# Fitting a minibinder to the loops of a bacterial amidase

Picture an arginine in a loop, its positive charge sitting between a tyrosine and a pair of phenylalanines. It belongs to our target, a bacterial permuted papain-like amidase of the YaeF/YiiX, or C92, family.

Here is the target: MKKITAALITFLNVLLFLKPRKAAAPTPRPELKPGDLLFSPIGEKDSFYIGHVGIVTEDDSVIHSIPKGLKKDDADHFFRKFARLSLYRARDEEAGARAAAFAKRIYESNPRAPYRFFTDLKNTGGKQYCTKLVWQAYYYGAGIKLKNFPLFARALHPELIKDSRHLYKVRT

And here is our starting binder, a helical protein of 71 residues: MSEAEKMIEEAKQFAKDNGNDRAEKELEVLEEELKAHEAAGDDDEFVEMQLEGKLMQVLFLLYLAAEAKQQ

Modelled complex:
């Protein structure tokens, strides 16, 4: 009985976060480059409480990890689906391109990756989550470690990878 | 022991070492919820996702508090 009640309370809390947002008028999206990171903030219904992040590929698509597996969305669709996106760009354009190429490789080799937060950060063939995918893309693709010494390496919060040493926020 | 339980143990010790009693109490609550979920054999994806998201958020706040003290 307590477990059923706790599950119901948790379910109701999820439903509250899934309340429809009023569709915003289309805003011209910024020009995207391979390796660009698109962050959805905390509290959006599609960002799982903690926020969400995807990585832009050369074909103007966004690769990201969701519970169904890895997804490759058209950028225009991604901007419609996730409100109030922040855009971060690699200071080294070549590094961004290499990260994008690696993310595409992960998408192709492990497209149905199970979704879990607490997994080995360096294992590309196993479980995924949105931040792990992006971290791996930059680490293996470009040799860039977006967080040198995370206290909890198997639980990277999206805000932790906004590393100003390697990325800058693109004003939009 | 699951990876989430290992993370909670490590985080509790870190919170204790930094005198963060509120975070330590929140981690204890999450640990009990996680253990109850596992013991029930519950595979409700939303429940699991919400528990892990709460833990991720507590870990993030612990990190920020520790960074602020180093200033």

All the structures and binding outcomes we discuss are computational estimates, and none has been measured. Each variant is made from the incumbent, the best design so far, and compared with it. Substitutions are always in the binder.

## The third helix and its neighbours in the first

We begin in the third helix. If we change methionine 49 to phenylalanine and methionine 56 to tyrosine, the predicted verdict for binding is impairment. Neither the start nor this variant can be placed reliably on the target, so we have no contacts to compare. Both substitutions trade a flexible chain for a rigid ring, which may be harder to accommodate.

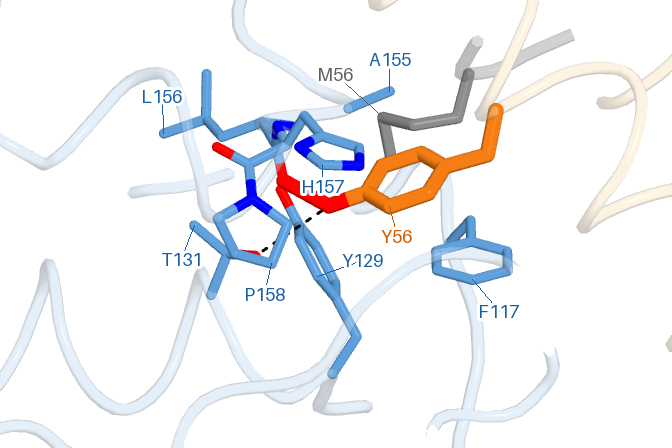
Methionine 56 to tyrosine, with the old side chain in gray, the new one in orange, and target residues including Phe117, Tyr129 and His157 in blue. Each close-up shows one of several predicted models, with close polar atoms joined by dashes; the description keeps to bonds found in a majority of the models.

Changing phenylalanine 14 to methionine in the first helix, with leucine 59 to glutamate in the third, is likely a setback. The pose remains uncertain. Glutamate puts a charge where there was only hydrocarbon, which could be costly if that position needs to be buried. We keep the start.

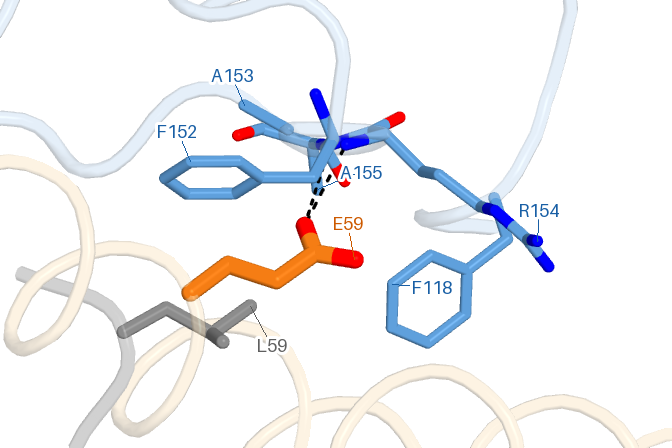
Leucine 59 to glutamate, shown with the target's Phe118, Phe152 and Arg154.

Next we have alanine 11 to phenylalanine and methionine 49 to tyrosine. Predicted affinity for the target worsens. The first helix takes a large ring in place of a methyl group, and the third again loses a methionine. Crowding is plausible, though we have no dependable structure to show it.

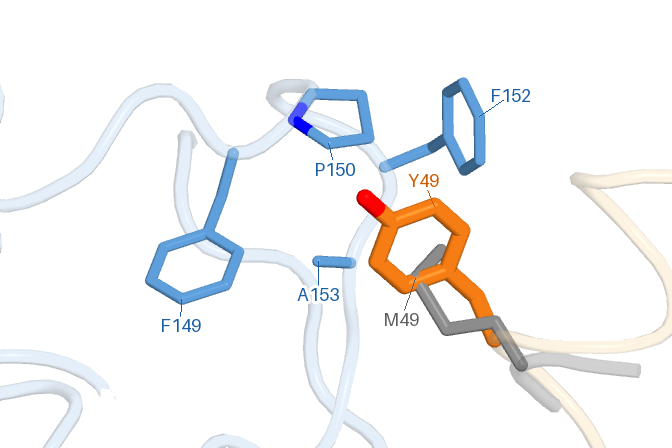
Methionine 49 to tyrosine, with the old binder overlaid on the new pose and target Phe149, Pro150 and Phe152 drawn.

If we change methionine 56 to threonine and phenylalanine 60 to tyrosine, a turn apart on the third helix, binding is expected to suffer. Without a trustworthy pose, we have only chemistry to go on: threonine is shorter than methionine and less comfortable in a helix, while tyrosine adds a hydroxyl that needs water or a partner.

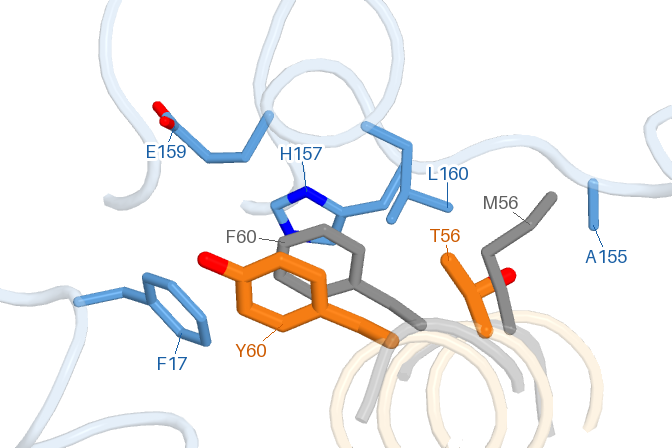
Methionine 56 to threonine and phenylalanine 60 to tyrosine, with the old binder overlaid on the new pose beside target His157, Glu159 and Leu160.

Pairing leucine 59 to alanine with leucine 62 to phenylalanine is a predicted step backward. This removes bulk from one turn of the third helix and adds it to the next. The placement on the target is still unresolved, so we cannot say which change matters.

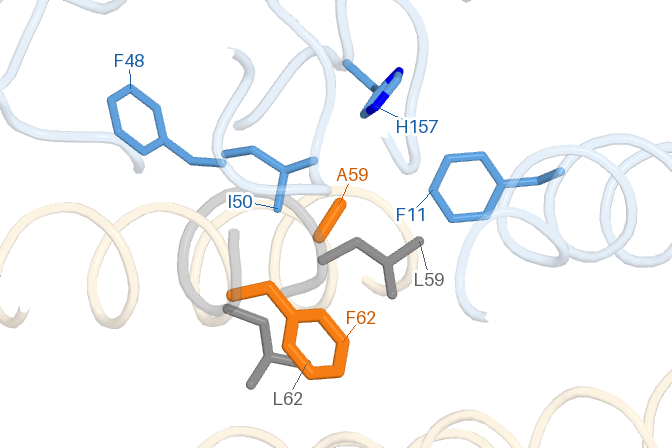
Leucine 59 to alanine and leucine 62 to phenylalanine, with the old binder superimposed on the new pose and target Phe48, Ile50 and His157 drawn.

Now take glutamate 48 to lysine and glutamine 50 to glutamate. Computed affinity falls. Early in the third helix, one negative charge is reversed and another appears nearby. The location of the acid may matter, but the model offers no reliable contacts to check, and the start remains the incumbent.

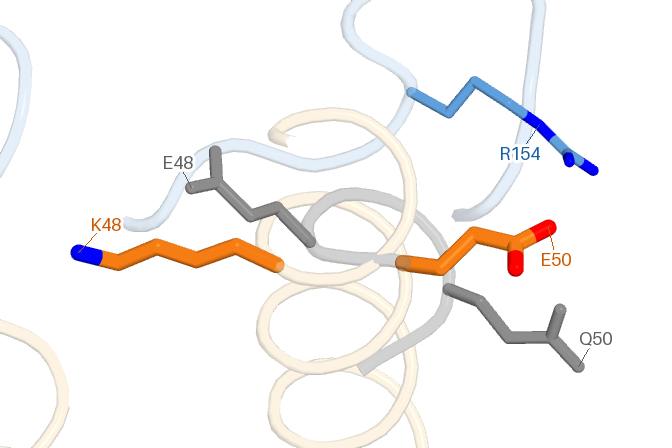
Glutamate 48 to lysine and glutamine 50 to glutamate, with the old binder overlaid on the new pose and target Arg154 drawn.

If we change both methionine 49 and methionine 56 to tryptophan, the forecast is weaker binding, again with no settled pose. Every aromatic replacement we have seen at these positions belongs to a losing variant. That suggests a preference for slender, adaptable side chains, although neither position has changed alone.

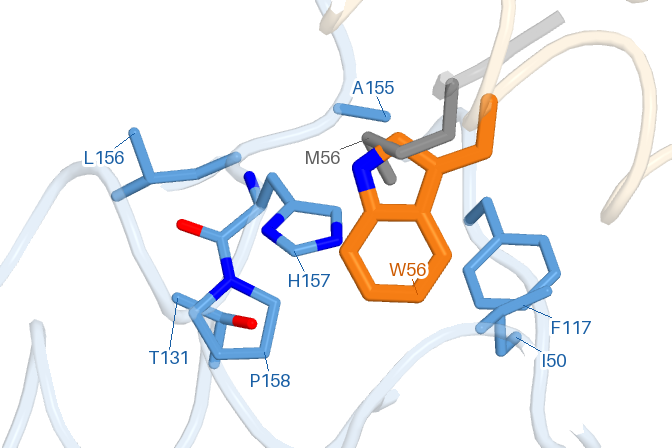
Methionine 56 to tryptophan, among the target's Ile50, Phe117, Ala155 and His157.

Changing glutamate 3 to aspartate and glutamate 52 to glutamine is likely a loss. The former shortens an acid at the beginning of the first helix, and the latter neutralizes one in the third. Either could weaken a charge pairing, but the geometry is too uncertain to tell.

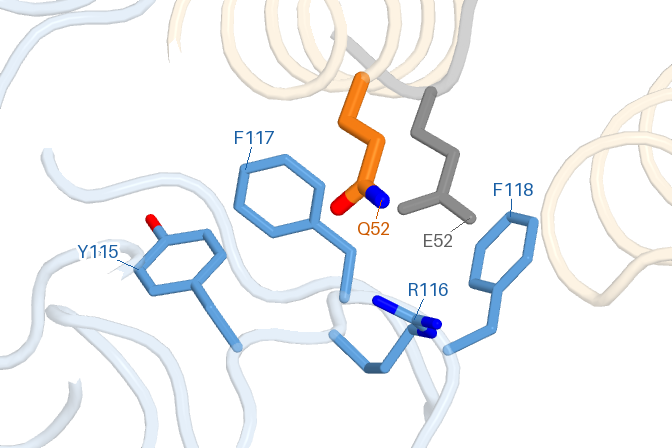
Glutamate 52 to glutamine, beside the target's Tyr115, Arg116, Phe117 and Phe118.

Here we have glutamate 3 to phenylalanine and tyrosine 63 to tryptophan. Modelled affinity declines. The first helix exchanges a charge for an oily ring, and a ring late in the third helix grows larger. This extra aromatic surface brings no well-defined complex, so the cause stays open.

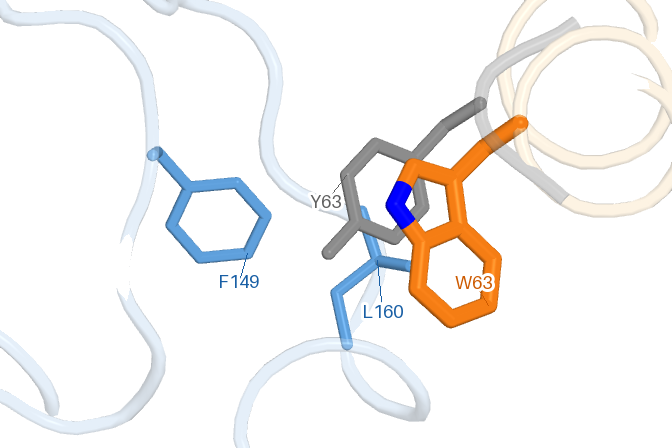
Tyrosine 63 to tryptophan, with the old binder superimposed on the new pose and target Phe149 and Leu160 drawn.

If we combine glutamate 3 to aspartate with phenylalanine 60 to leucine, the computed verdict is poorer binding. An acid stays acidic and a hydrophobic residue stays hydrophobic, but both lose reach. Size or shape may therefore matter, though we again lack contacts we can trust.

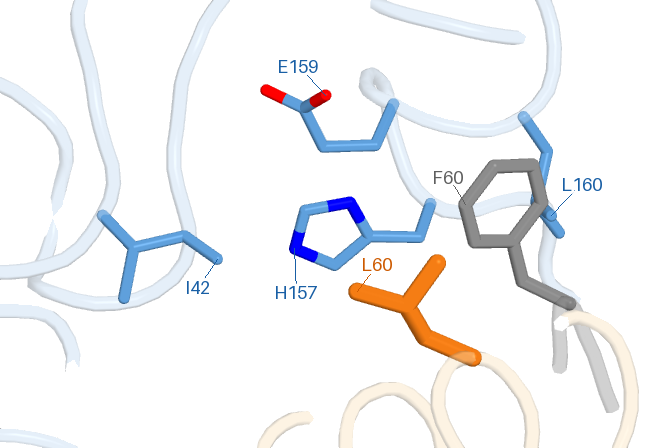
Phenylalanine 60 to leucine, with the target's Ile42, His157, Glu159 and Leu160.

Changing glutamate 10 to aspartate and glutamine 50 to arginine is likely a setback. Aspartate supports the first helix less readily than glutamate, and arginine adds a long, positive side chain to the third. With the pose in doubt, neither explanation can be confirmed. We stay with the start.

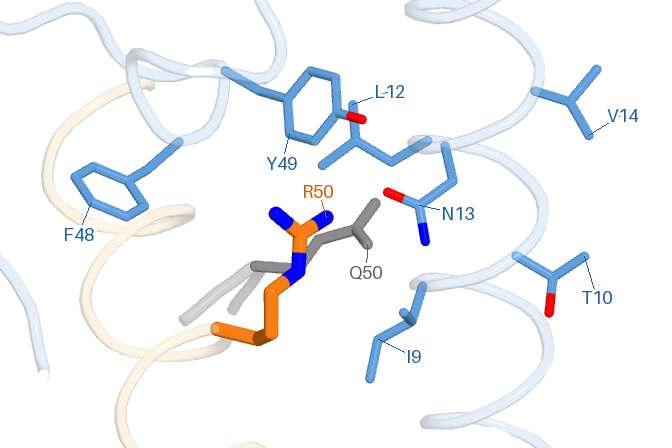
Glutamine 50 to arginine, shown with target residues including Asn13, Phe48 and Tyr49.

## Around the target's Lys147 and His157

Now consider methionine 7 to leucine and tyrosine 63 to histidine. Predicted affinity improves greatly, and this variant becomes the incumbent. Where the start had no clear placement, we can now read an interface. In the first helix, binder Leu7 rests against target Phe118 and Phe152, a natural setting for a branched hydrocarbon.

In the third helix, binder His63 hydrogen-bonds to target Lys147 and the backbone of Leu151, while lying against both of those residues, Pro150 and Leu160. A polar ring can supply packing and hydrogen bonds together. The substitutions arrive as a pair, however, so this comparison credits neither alone.

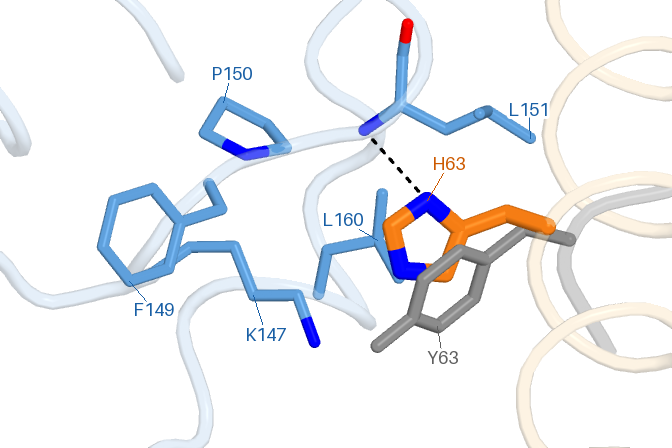
Tyrosine 63 to histidine, among the target's Lys147, Pro150, Leu151 and Leu160.

If we change glutamine 57 to asparagine and histidine 63 back to tyrosine, the predicted verdict is a large improvement. We carry both forward, along with Leu7. On the third helix, binder Gln57 makes a hydrogen bond to target His157. The shorter Asn57 keeps that bond, adds one to the backbone of target Tyr49, and nestles against Ile50. Its amide seems better positioned between these loops.

Binder Tyr63 retains the hydrogen bond to target Lys147 and the packing with Lys147, Leu151 and Leu160, but gives up the Pro150 contact and the Leu151 backbone bond. The contacts make Asn57 an attractive explanation, without isolating it. We do learn that the predicted gain over the start does not require histidine at 63.

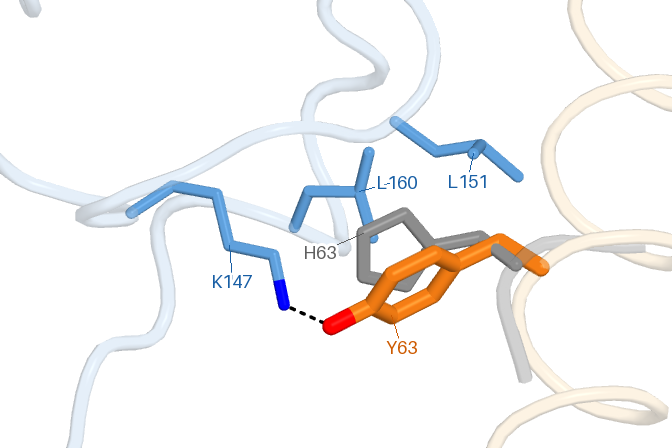
Histidine 63 to tyrosine, with the old binder overlaid on the new pose beside target Lys147, Leu151 and Leu160.

Changing alanine 11 to leucine and phenylalanine 60 to tyrosine is likely a major setback. In the incumbent, binder Ala11 only grazes target Phe152, while binder Phe60 lies against target His157, Glu159 and Leu160. The variant can no longer be placed with confidence. Leucine may crowd a small space, or the new hydroxyl may fit poorly where the plain ring sits. We keep neither.

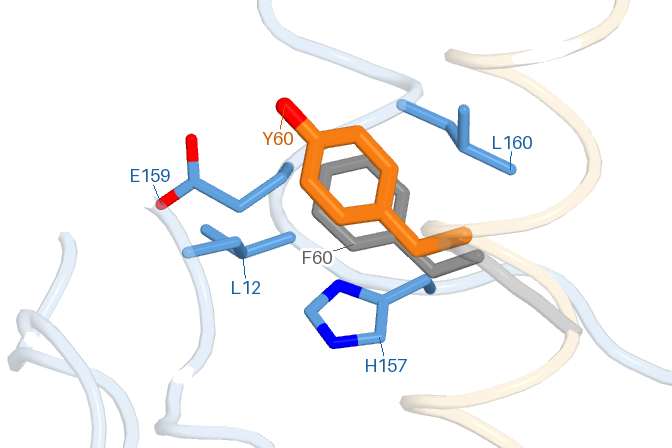
Phenylalanine 60 to tyrosine, with the variant superimposed on the earlier design's pose and target His157, Glu159 and Leu160 drawn.

## The target's aromatic loops and the binder's periphery

Next come phenylalanine 46 to serine and leucine 64 to proline, both in the third helix. Computed affinity drops sharply. Binder Phe46 packs against target Phe48, which the small serine hardly reaches. Position 64 has no lasting target contact in either design, but proline tends to disrupt a helix.

That may be why neighbouring binder Tyr63 loses its hydrogen bond and packing with target Lys147. New contacts, from binder Met56 to target Leu156 and binder Tyr63 to target Phe152, apparently do not compensate. The incumbent stands.

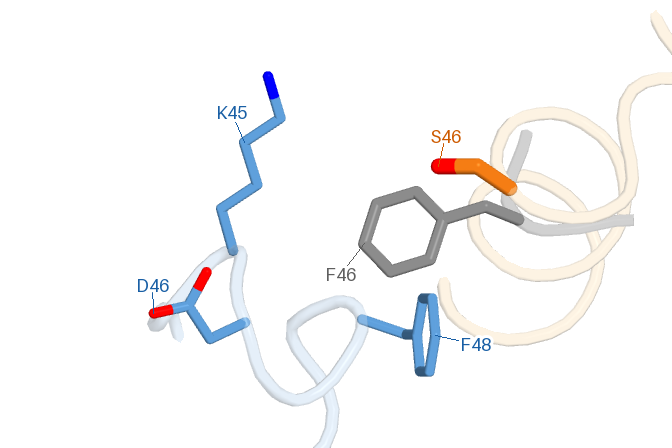
Phenylalanine 46 to serine, beside the target's Lys45, Asp46 and Phe48.

If we change asparagine 57 to threonine and alanine 65 to leucine, binding is expected to be severely impaired. In the incumbent, Asn57 links the target's Tyr49 backbone with His157, while binder Ala65, farther along the helix, makes no consistent target contact. The variant's pose is unreliable. Threonine may be unable to reproduce the amide's hydrogen bonds, though an indirect effect of the leucine is also possible.

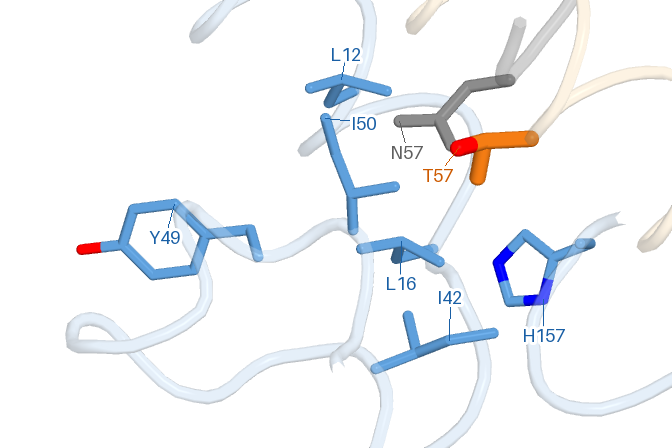
Asparagine 57 to threonine, with the target's Tyr49, Ile50 and His157.

Pairing glutamate 52 to aspartate with lysine 69 to tyrosine is predicted to be a large loss. Like the glutamate, binder Asp52 forms a salt bridge with target Arg116 and touches Phe117 and Phe118. Position 69, at the end of the third helix, has no steady partner on the target either way. Elsewhere, though, binder Gln50 and Lys54 both lose their packing against target Tyr49. Perhaps holding the salt bridge with a shorter acid shifts the helix, but we cannot separate that from the other substitution.

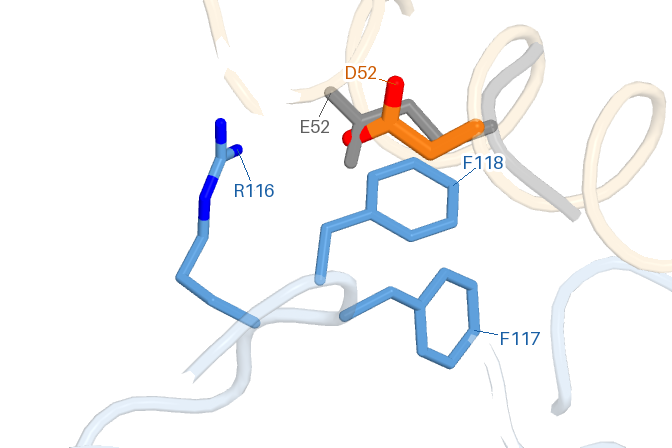
Glutamate 52 to aspartate, beside the target's Arg116, Phe117 and Phe118.

Now we have alanine 11 to leucine and asparagine 20 to glutamate. Predicted affinity is far worse, and the incumbent stays. Before the change, binder Ala11 just brushes target Phe152, and Asn20, in a binder loop, has no persistent target contact. Afterward, there is no dependable pose. Every variant that enlarges position 11 fares worse, which hints at limited room, although each carries a second substitution.

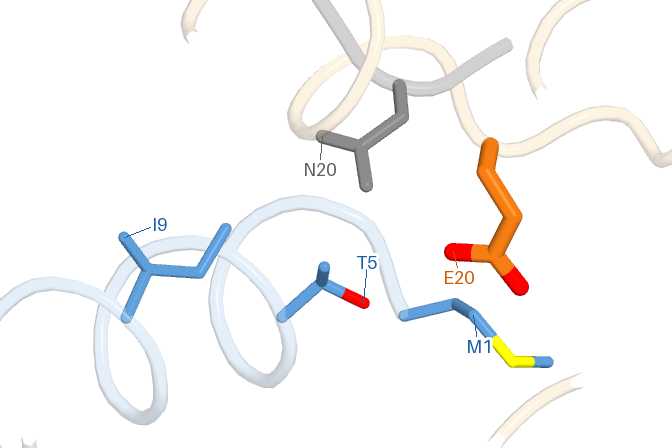
Asparagine 20 to glutamate, shown with the target's Met1, Thr5 and Ile9.

## The whole interface

Our best design is the start with methionine 7 to leucine and glutamine 57 to asparagine. Its predicted binding is far better than the start's, and its interface is modelled with confidence.

Here is its sequence: MSEAEKLIEEAKQFAKDNGNDRAEKELEVLEEELKAHEAAGDDDEFVEMQLEGKLMNVLFLLYLAAEAKQQ

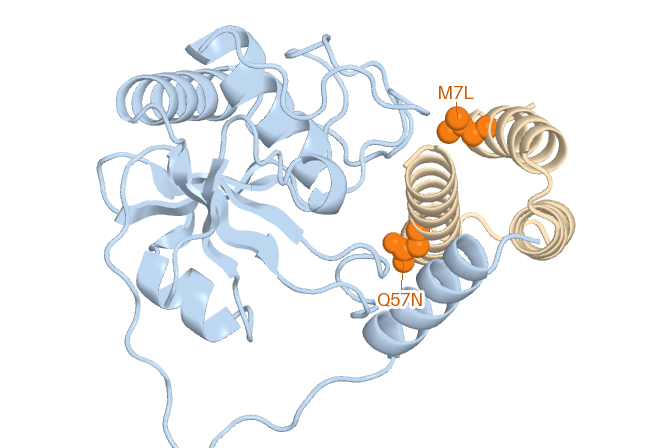
The final complex, with the target in pale blue, the binder in pale orange, and side chains that differ from the start as orange spheres.

So what does this target want? The predictions favor a hydrophobic face along the binder's third helix. Flexible Met49 fits against target Phe48 and the stretch from Tyr115 to Phe117, while binder Met56 reaches target Ile50, Phe117, Phe118, Tyr129, Ala155 and His157. Binder Phe46 meets target Phe48, and binder Phe60 covers target His157, Glu159 and Leu160. Binder leucines 7 and 55 rest on target Phe118, and leucine 59 on Phe152.

They also favor well-placed polar groups: a short amide at binder position 57, between the target's Tyr49 backbone and His157, and a hydrogen-bonding ring at 63, beside target Lys147. Binder acids answer the target's positive charges, with Glu3 and Glu10 pairing with Arg154, Glu48 and Glu52 with Arg116, and Glu67 with Lys147.

Our cautions all come from paired substitutions, so they remain inferences. The predictions favor keeping binder position 11 small, keeping rings out of 49 and 56, and retaining phenylalanine at 46 and 60. They lean against shortening or removing the interface acids, and against a charge at 59, threonine at 57 or proline within the third helix.